The target is a bacterial transcriptional regulator of the Fur family. The binder, an antibody Fv, meets it at a site formed by helices and neighbouring loops.

Target sequence: MKKMTIQEDLKEKGLKSTKHRMAILDILVKKDHPISAEQIFFEIQEMDVAINLSTVYRNLEVLVEKSMVTKLTLSGDNRSVYEYNRMVHRHYLICLGCKKILAIEHCPIKKYEQQIESETDYKIVGHKLDLYGYCPECREK

Starting design: VH: QVQLVQSGAEVKKPGASVKVSCKASGYTFTDYNIHWVRQAPGQGLEWMGYIQPGFSLSKYNEKFKGKATMTSDTSASTAYMELSSLRSDDTAVYYCARTPPNGSDAFAYWGQGTTVTVSS VL: DIVMTQSPSTLSASVGDRVTITCKASQSVDDNLAWYQQKPGKAPKLLISDATNLESGVPSRFSGSGSGTEFTLTISSLQPDDFATYFCQQHLITPYTFGQGTKLEIK

Backbone model:
Amino acid sequence: MKKMTIQEDLKEKGLKSTKHRMAILDILVKKDHPISAEQIFFEIQEMDVAINLSTVYRNLEVLVEKSMVTKLTLSGDNRSVYEYNRMVHRHYLICLGCKKILAIEHCPIKKYEQQIESETDYKIVGHKLDLYGYCPECREK
Amino acid sequence: QVQLVQSGAEVKKPGASVKVSCKASGYTFTDYNIHWVRQAPGQGLEWMGYIQPGFSLSKYNEKFKGKATMTSDTSASTAYMELSSLRSDDTAVYYCARTPPNGSDAFAYWGQGTTVTVSS
Amino acid sequence: DIVMTQSPSTLSASVGDRVTITCKASQSVDDNLAWYQQKPGKAPKLLISDATNLESGVPSRFSGSGSGTEFTLTISSLQPDDFATYFCQQHLITPYTFGQGTKLEIK
């Protein structure tokens, strides 16, 4: 199913709708978690689009710069993962053993933020929160 | 300077196989696909497929599946294309090619071509 | 597969002439169209990528235009070095496909 908003988002950001950008974004829009540049590259091989490995990295840099894609660098690892920027607030649970990523479906600190607003009269406009630990398989080791 | 240097001409009998090499220099070999294009005598150009050297992944034009095998040796910065069960209509010039750094999939760099002649 | 059809198949012209070669795609390729020049016994040489982008080192008398399904290569003032065969190629989706070629001959 084609998503018309990808092309509109590219135009709004002043970016050309190249076949490579469309392929990368089509993959990312369908994911419910961030994935690596290498995984994007492998999934493109299933499509009728040829792409160089260098082109995946270069497009991700541009898309992150333009805030169409969010980059997450995993703690304890040099590898980065990427997700389509849905302009929604997400938190992740990261296994330090196997590097699996699980999305947390709701903001765990929303109630605490409301309490802080009431106590300080600040309007809170954001926070950063991800959780690190060991998945069931890795915690048994 | 990007260069693609191919192996020399080959004369083969029907049923034999041939392996054409394409040695790349002047860039990071694993960053770019190596494409193969053929041209039969007096004919146009046909895209055959590519090899991605970093992951040893190949994608073939369906027409050449089973005929061509594309591989690479990253330590030698060399791509290979092997043609099996040769027939007289496999007589052609075979080119390797690479795309430009700007992300276009046009072929900016070409090997000099390898003539493969298949005759009794 | 996307079929690329060139016209004319053969074009006779004189030095100094303006020549135009047309390439039609069986479906839209947006601007993913390249033009190549090939001389006998030589590899193709990229002239234009992305329909209009002149490759470095290619003389400015060459230009490309079009998008979607119709594309044109123009040589504004033909030089002796320009007598060759010209191919268009779509680079939108695999398998990449080439036009059948246009042979440009001296009149």

The site includes a basic patch (target Lys16, Lys19, His20), a hydrophobic patch (target Phe41, Phe42, Leu53) and a loop from target Asp48 to Asn52. Binder residues are marked heavy or light, and numbering runs sequentially along each chain. All structures and binding changes here are computational predictions, unconfirmed by measurement.

## Mutant 1

What does heavy Thr30Phe do in CDR-H1?

Result: It is predicted to be tolerated, with no clear change. The ring rests against target Leu53, which threonine only grazes, but the added contact brings no evident benefit. Threonine stays.

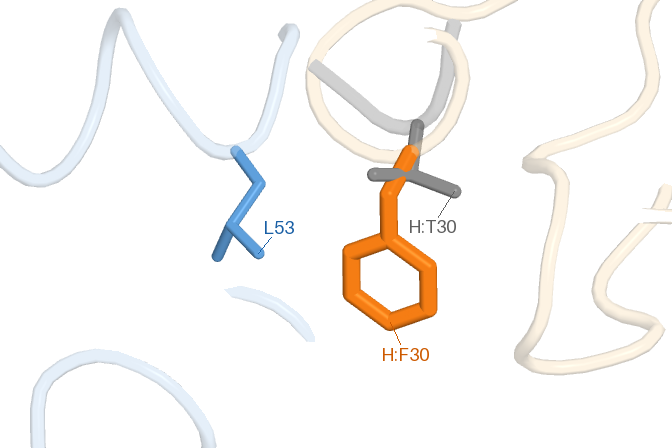
Heavy Thr30Phe beside target Leu53, with the old side chain gray, the new one orange and target residues blue. Only one of the repeated predictions is pictured each time, with dashes for its possible hydrogen bonds; a bond that most other predictions lack is treated as absent in the text.

## Mutant 2

How does an aliphatic side chain fare there, in heavy Thr30Leu?

Result: The predicted effect is neutral. Like threonine, leucine hardly reaches target Leu53, and it is not kept.

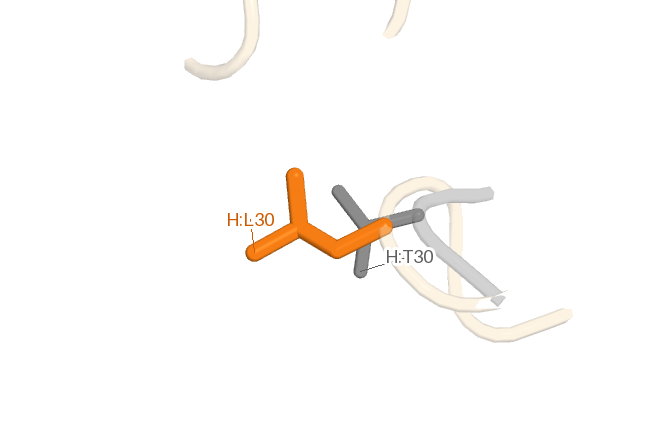
Heavy Thr30Leu, with no target residue close enough to draw.

## Mutant 3

What follows from heavy Thr99Leu in CDR-H3?

Result: A large predicted loss. Threonine hydrogen-bonds to target Asn52, which leucine's bulkier, nonpolar side chain cannot do. That may be the cause, although the mutant cannot be placed reliably on the target.

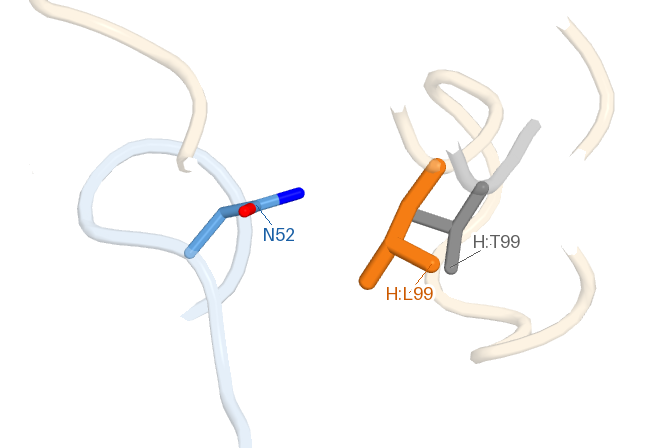
Heavy Thr99Leu beside target Asn52.

## Mutant 4

What happens with heavy Phe55Tyr/Asn102Pro, spanning CDR-H2 and CDR-H3?

Result: The pair is predicted to weaken binding greatly. Heavy Phe55 lies against the hydrophobic patch, while heavy Asn102 skims target Arg58. A hydroxyl might suit the patch poorly, or proline might distort CDR-H3, but the modelled complex is uncertain and neither substitution is isolated.

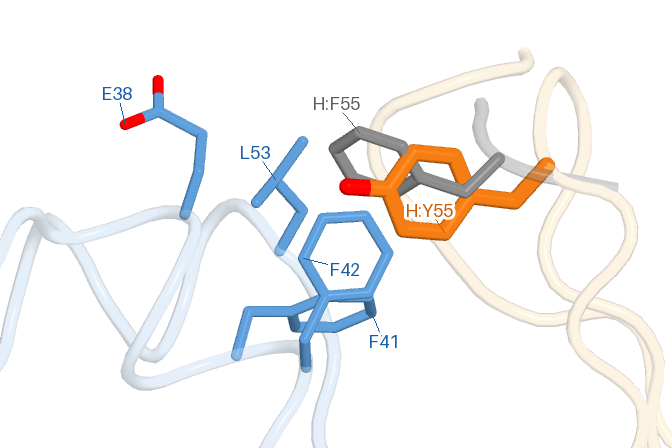
Heavy Phe55Tyr, laid onto the earlier design's pose, with target Glu38, Phe41, Phe42 and Leu53.

## Mutant 5

How does CDR-H2 respond to heavy Phe55Leu/Lys59Met?

Result: The predicted effect is strongly negative. Leucine replaces the ring on the hydrophobic patch, and methionine cannot reproduce lysine's hydrogen bond to the backbone of target Met47. No dependable structure emerges, and this pair alone cannot show which matters.

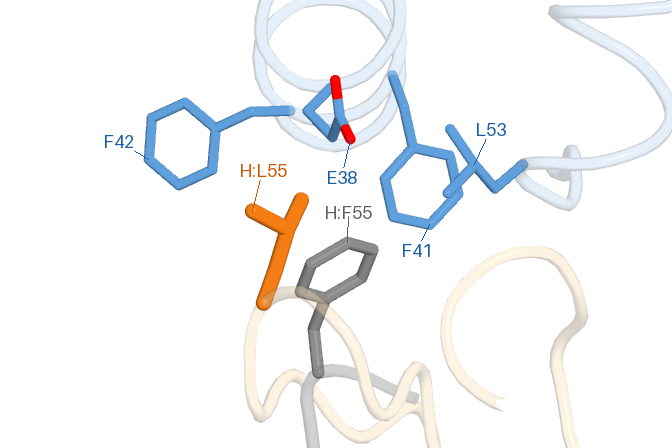
Heavy Phe55Leu with target Glu38, Phe41, Phe42 and Leu53.

## Mutant 6

What comes of removing a CDR-H1 charge with heavy Asp31Leu?

Result: A predicted gain, making this the best design so far. The backbone hydrogen bonds with target Leu53 and Ser54 persist, and leucine now nestles against target Leu53 and Tyr57, which probably suit a nonpolar neighbour. Heavy Tyr32 also gains contact with target Ser54, while light Tyr96 loses contact with target Ala50.

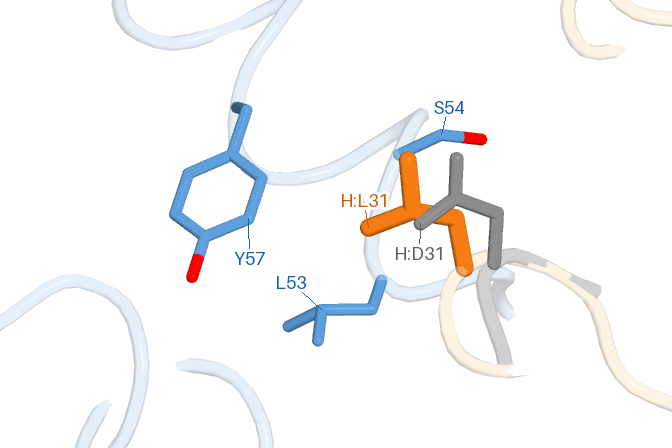
Heavy Asp31Leu with target Leu53, Ser54 and Tyr57.

## Mutant 7

With heavy Leu31 carried forward, what does heavy Phe55Ile/Asp105His do?

Result: It is predicted to be very damaging. Heavy Asp105 in CDR-H3 forms a salt bridge with target Lys19 and a hydrogen bond with target His20, so losing its charge is a plausible cause. However, the ring on the hydrophobic patch goes too, and the new contacts cannot be modelled confidently.

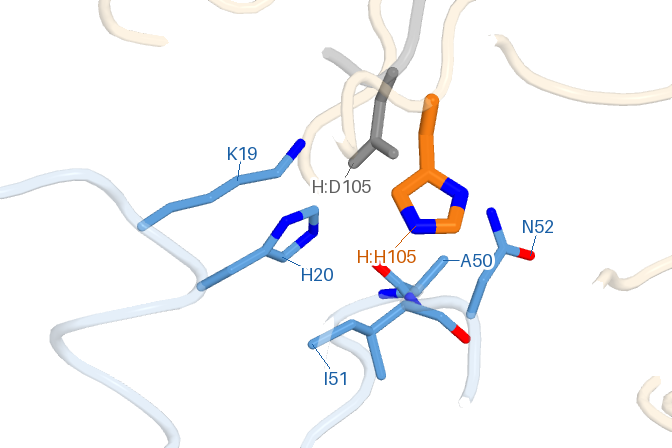
Heavy Asp105His with target Lys19, His20, Ala50, Ile51 and Asn52.

## Mutant 8

How does an acid near target Lys19 fare, with light Tyr96Asp in CDR-L3?

Result: It is predicted to weaken binding sharply. Tyrosine hydrogen-bonds to that lysine, whereas aspartate makes no lasting target contact. Despite its complementary charge, it is probably too short to reach.

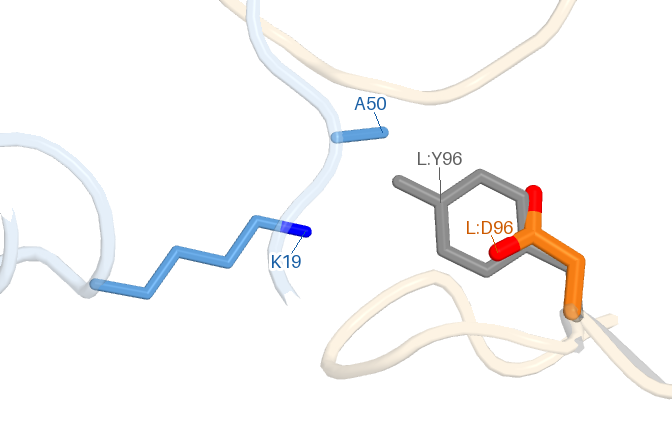
Light Tyr96Asp with target Lys19 and Ala50.

## Mutant 9

What about heavy Leu31Asp/light Val29Ile?

Result: A large predicted loss against the best design so far. Aspartate still touches target Ser54 but gives up target Leu53 and Tyr57, along with the backbone-to-backbone hydrogen bonds. Light position 29, in CDR-L1, makes no stable target contact either way. Together with mutant 6, this points toward the loss of leucine, though isoleucine may contribute.

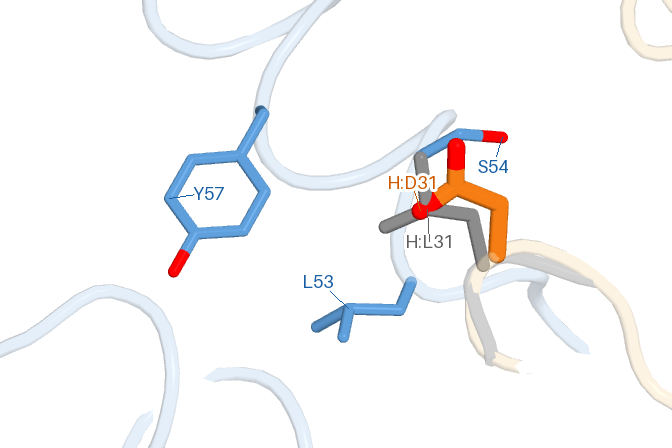
Heavy Leu31Asp with target Leu53, Ser54 and Tyr57.

## Mutant 10

What does exchanging an amide for an acid do in CDR-H1, with heavy Asn33Asp?

Result: The predicted effect is heavily negative. Asparagine makes hydrogen bonds with target Asn52 and the backbone of target Ile51. Aspartate has a similar shape, but its charged side chain cannot donate a hydrogen bond. This explanation is tentative, since the mutant's placement is unreliable.

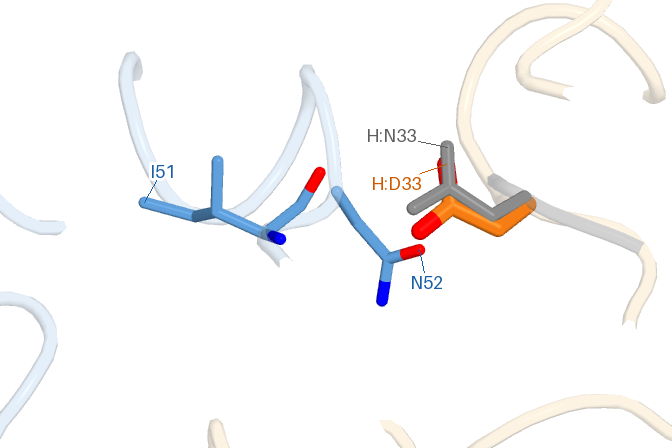
Heavy Asn33Asp, laid onto the earlier design's pose, with target Ile51 and Asn52.

## Mutant 11

What happens when heavy Gly54Phe adds a ring to CDR-H2?

Result: It is predicted to strengthen binding, and becomes the best design so far. Glycine has no consistent target contact, whereas phenylalanine lies against target Glu38 and Leu53, probably covering more of the hydrophobic patch. Heavy Leu31 also settles against target Ser54.

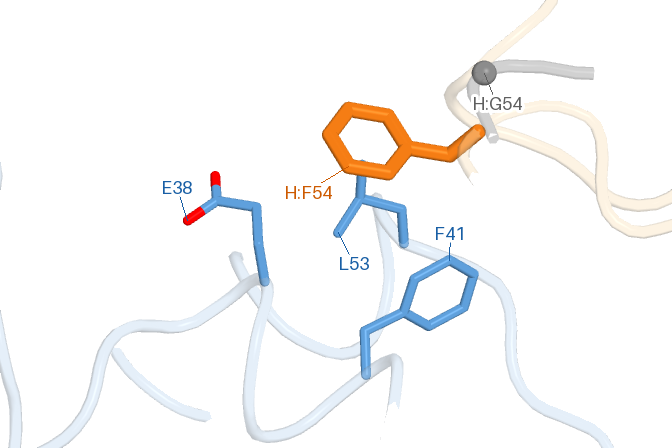
Heavy Gly54Phe with target Glu38, Phe41 and Leu53.

## Mutant 12

On that background, how does heavy Gln52Ile/light Leu92Trp fare?

Result: The pair is predicted to be advantageous, and both are carried forward. In CDR-H2, isoleucine stays against target Phe41 and trades a hydrogen bond to target Gln45 for close packing. In CDR-L3, tryptophan keeps the backbone hydrogen bond to target Lys19 and also leans on that residue. Either could help by burying more surface, apparently outweighing lost contacts such as heavy Lys59's bond to target Met47.

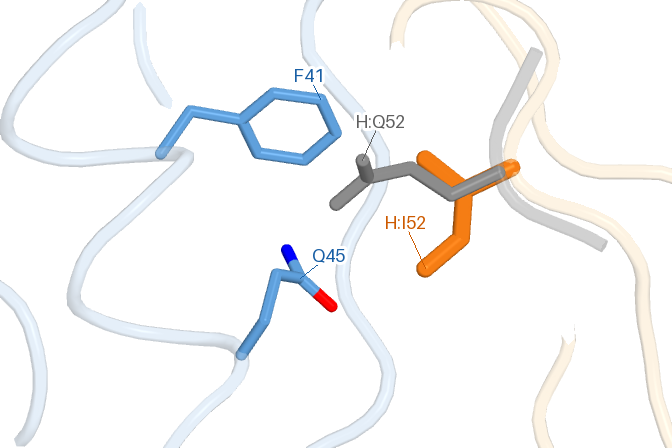
Heavy Gln52Ile with target Phe41 and Gln45.

## Mutant 13

What does heavy Phe55Leu do alone?

Result: It is predicted to be tolerated, without a gain, so phenylalanine stays. Leucine preserves the contacts with target Phe41, Phe42 and Gln45, suggesting that a ring is dispensable here. That casts suspicion on heavy Lys59Met in mutant 5, although neighbouring residues have since changed.

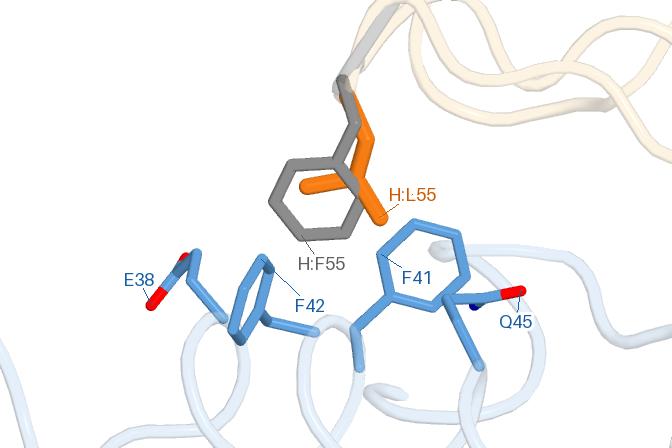
Heavy Phe55Leu with target Glu38, Phe41, Phe42 and Gln45.

## Mutant 14

What is the effect of heavy Asn102Ser in CDR-H3?

Result: Predicted binding is about the same, and asparagine stays. Both residues hydrogen-bond to target Arg58 through their backbone, which may explain why this swap matters little.

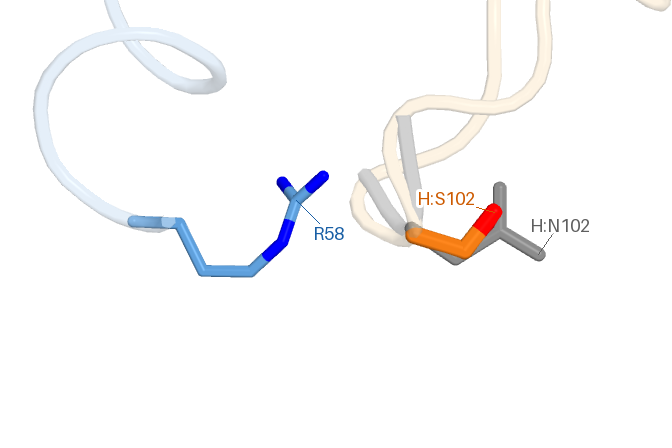
Heavy Asn102Ser beside target Arg58.

## Mutant 15

How does heavy Asn33Tyr fare beside the target's loop?

Result: A large predicted loss. Tyrosine keeps asparagine's hydrogen bonds, adds one to target Gln45, and presses against target Phe41 and the loop. Meanwhile, heavy Leu31 loses some contact with target Ser54, and heavy Leu57 parts from target Gln45. The bulky ring may displace its neighbours, but the contacts do not fully explain so large an effect.

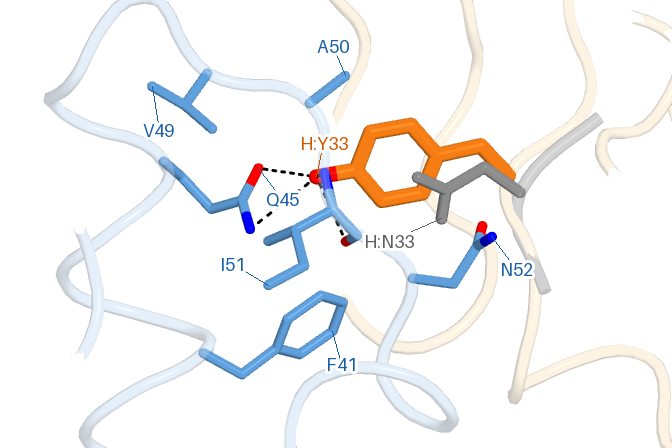
Heavy Asn33Tyr with target Phe41, Gln45, Val49, Ala50, Ile51 and Asn52.

## The final design

Mutant 12 is the best overall, with a large predicted gain over the start. It carries heavy Asp31Leu/Gln52Ile/Gly54Phe and light Leu92Trp.

Final sequence: VH: QVQLVQSGAEVKKPGASVKVSCKASGYTFTLYNIHWVRQAPGQGLEWMGYIIPFFSLSKYNEKFKGKATMTSDTSASTAYMELSSLRSDDTAVYYCARTPPNGSDAFAYWGQGTTVTVSS VL: DIVMTQSPSTLSASVGDRVTITCKASQSVDDNLAWYQQKPGKAPKLLISDATNLESGVPSRFSGSGSGTEFTLTISSLQPDDFATYFCQQHWITPYTFGQGTKLEIK

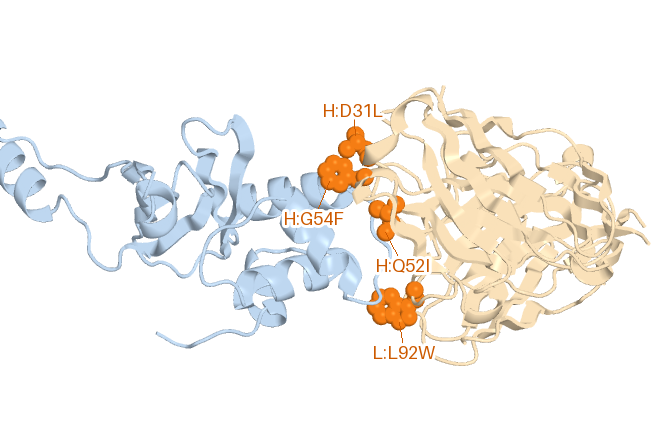
The final complex, with the target pale blue, the binder pale orange and side chains that differ from the start as orange spheres.

## What this target wants

The predictions favor hydrophobic side chains around target Phe41, Phe42, Leu53 and Tyr57: leucine at heavy 31, phenylalanine at heavy 54, and phenylalanine or leucine at heavy 55. Heavy Ile52 and light Trp92 are favored as a pair, while extra hydrophobic bulk at heavy 30 offers no clear benefit.

Elsewhere, they favor precise polar partners: compact heavy Asn33 and Thr99 for the loop at target Ile51 and Asn52, and light Tyr96 for target Lys19. Acidic heavy Asp105 and hydrogen-bonding heavy Lys59 also look worth keeping, though that evidence comes from paired substitutions. The predictions argue against aspartate at heavy 31, heavy 33 or light 96, and against bulky replacements such as tyrosine at heavy 33 or leucine at heavy 99.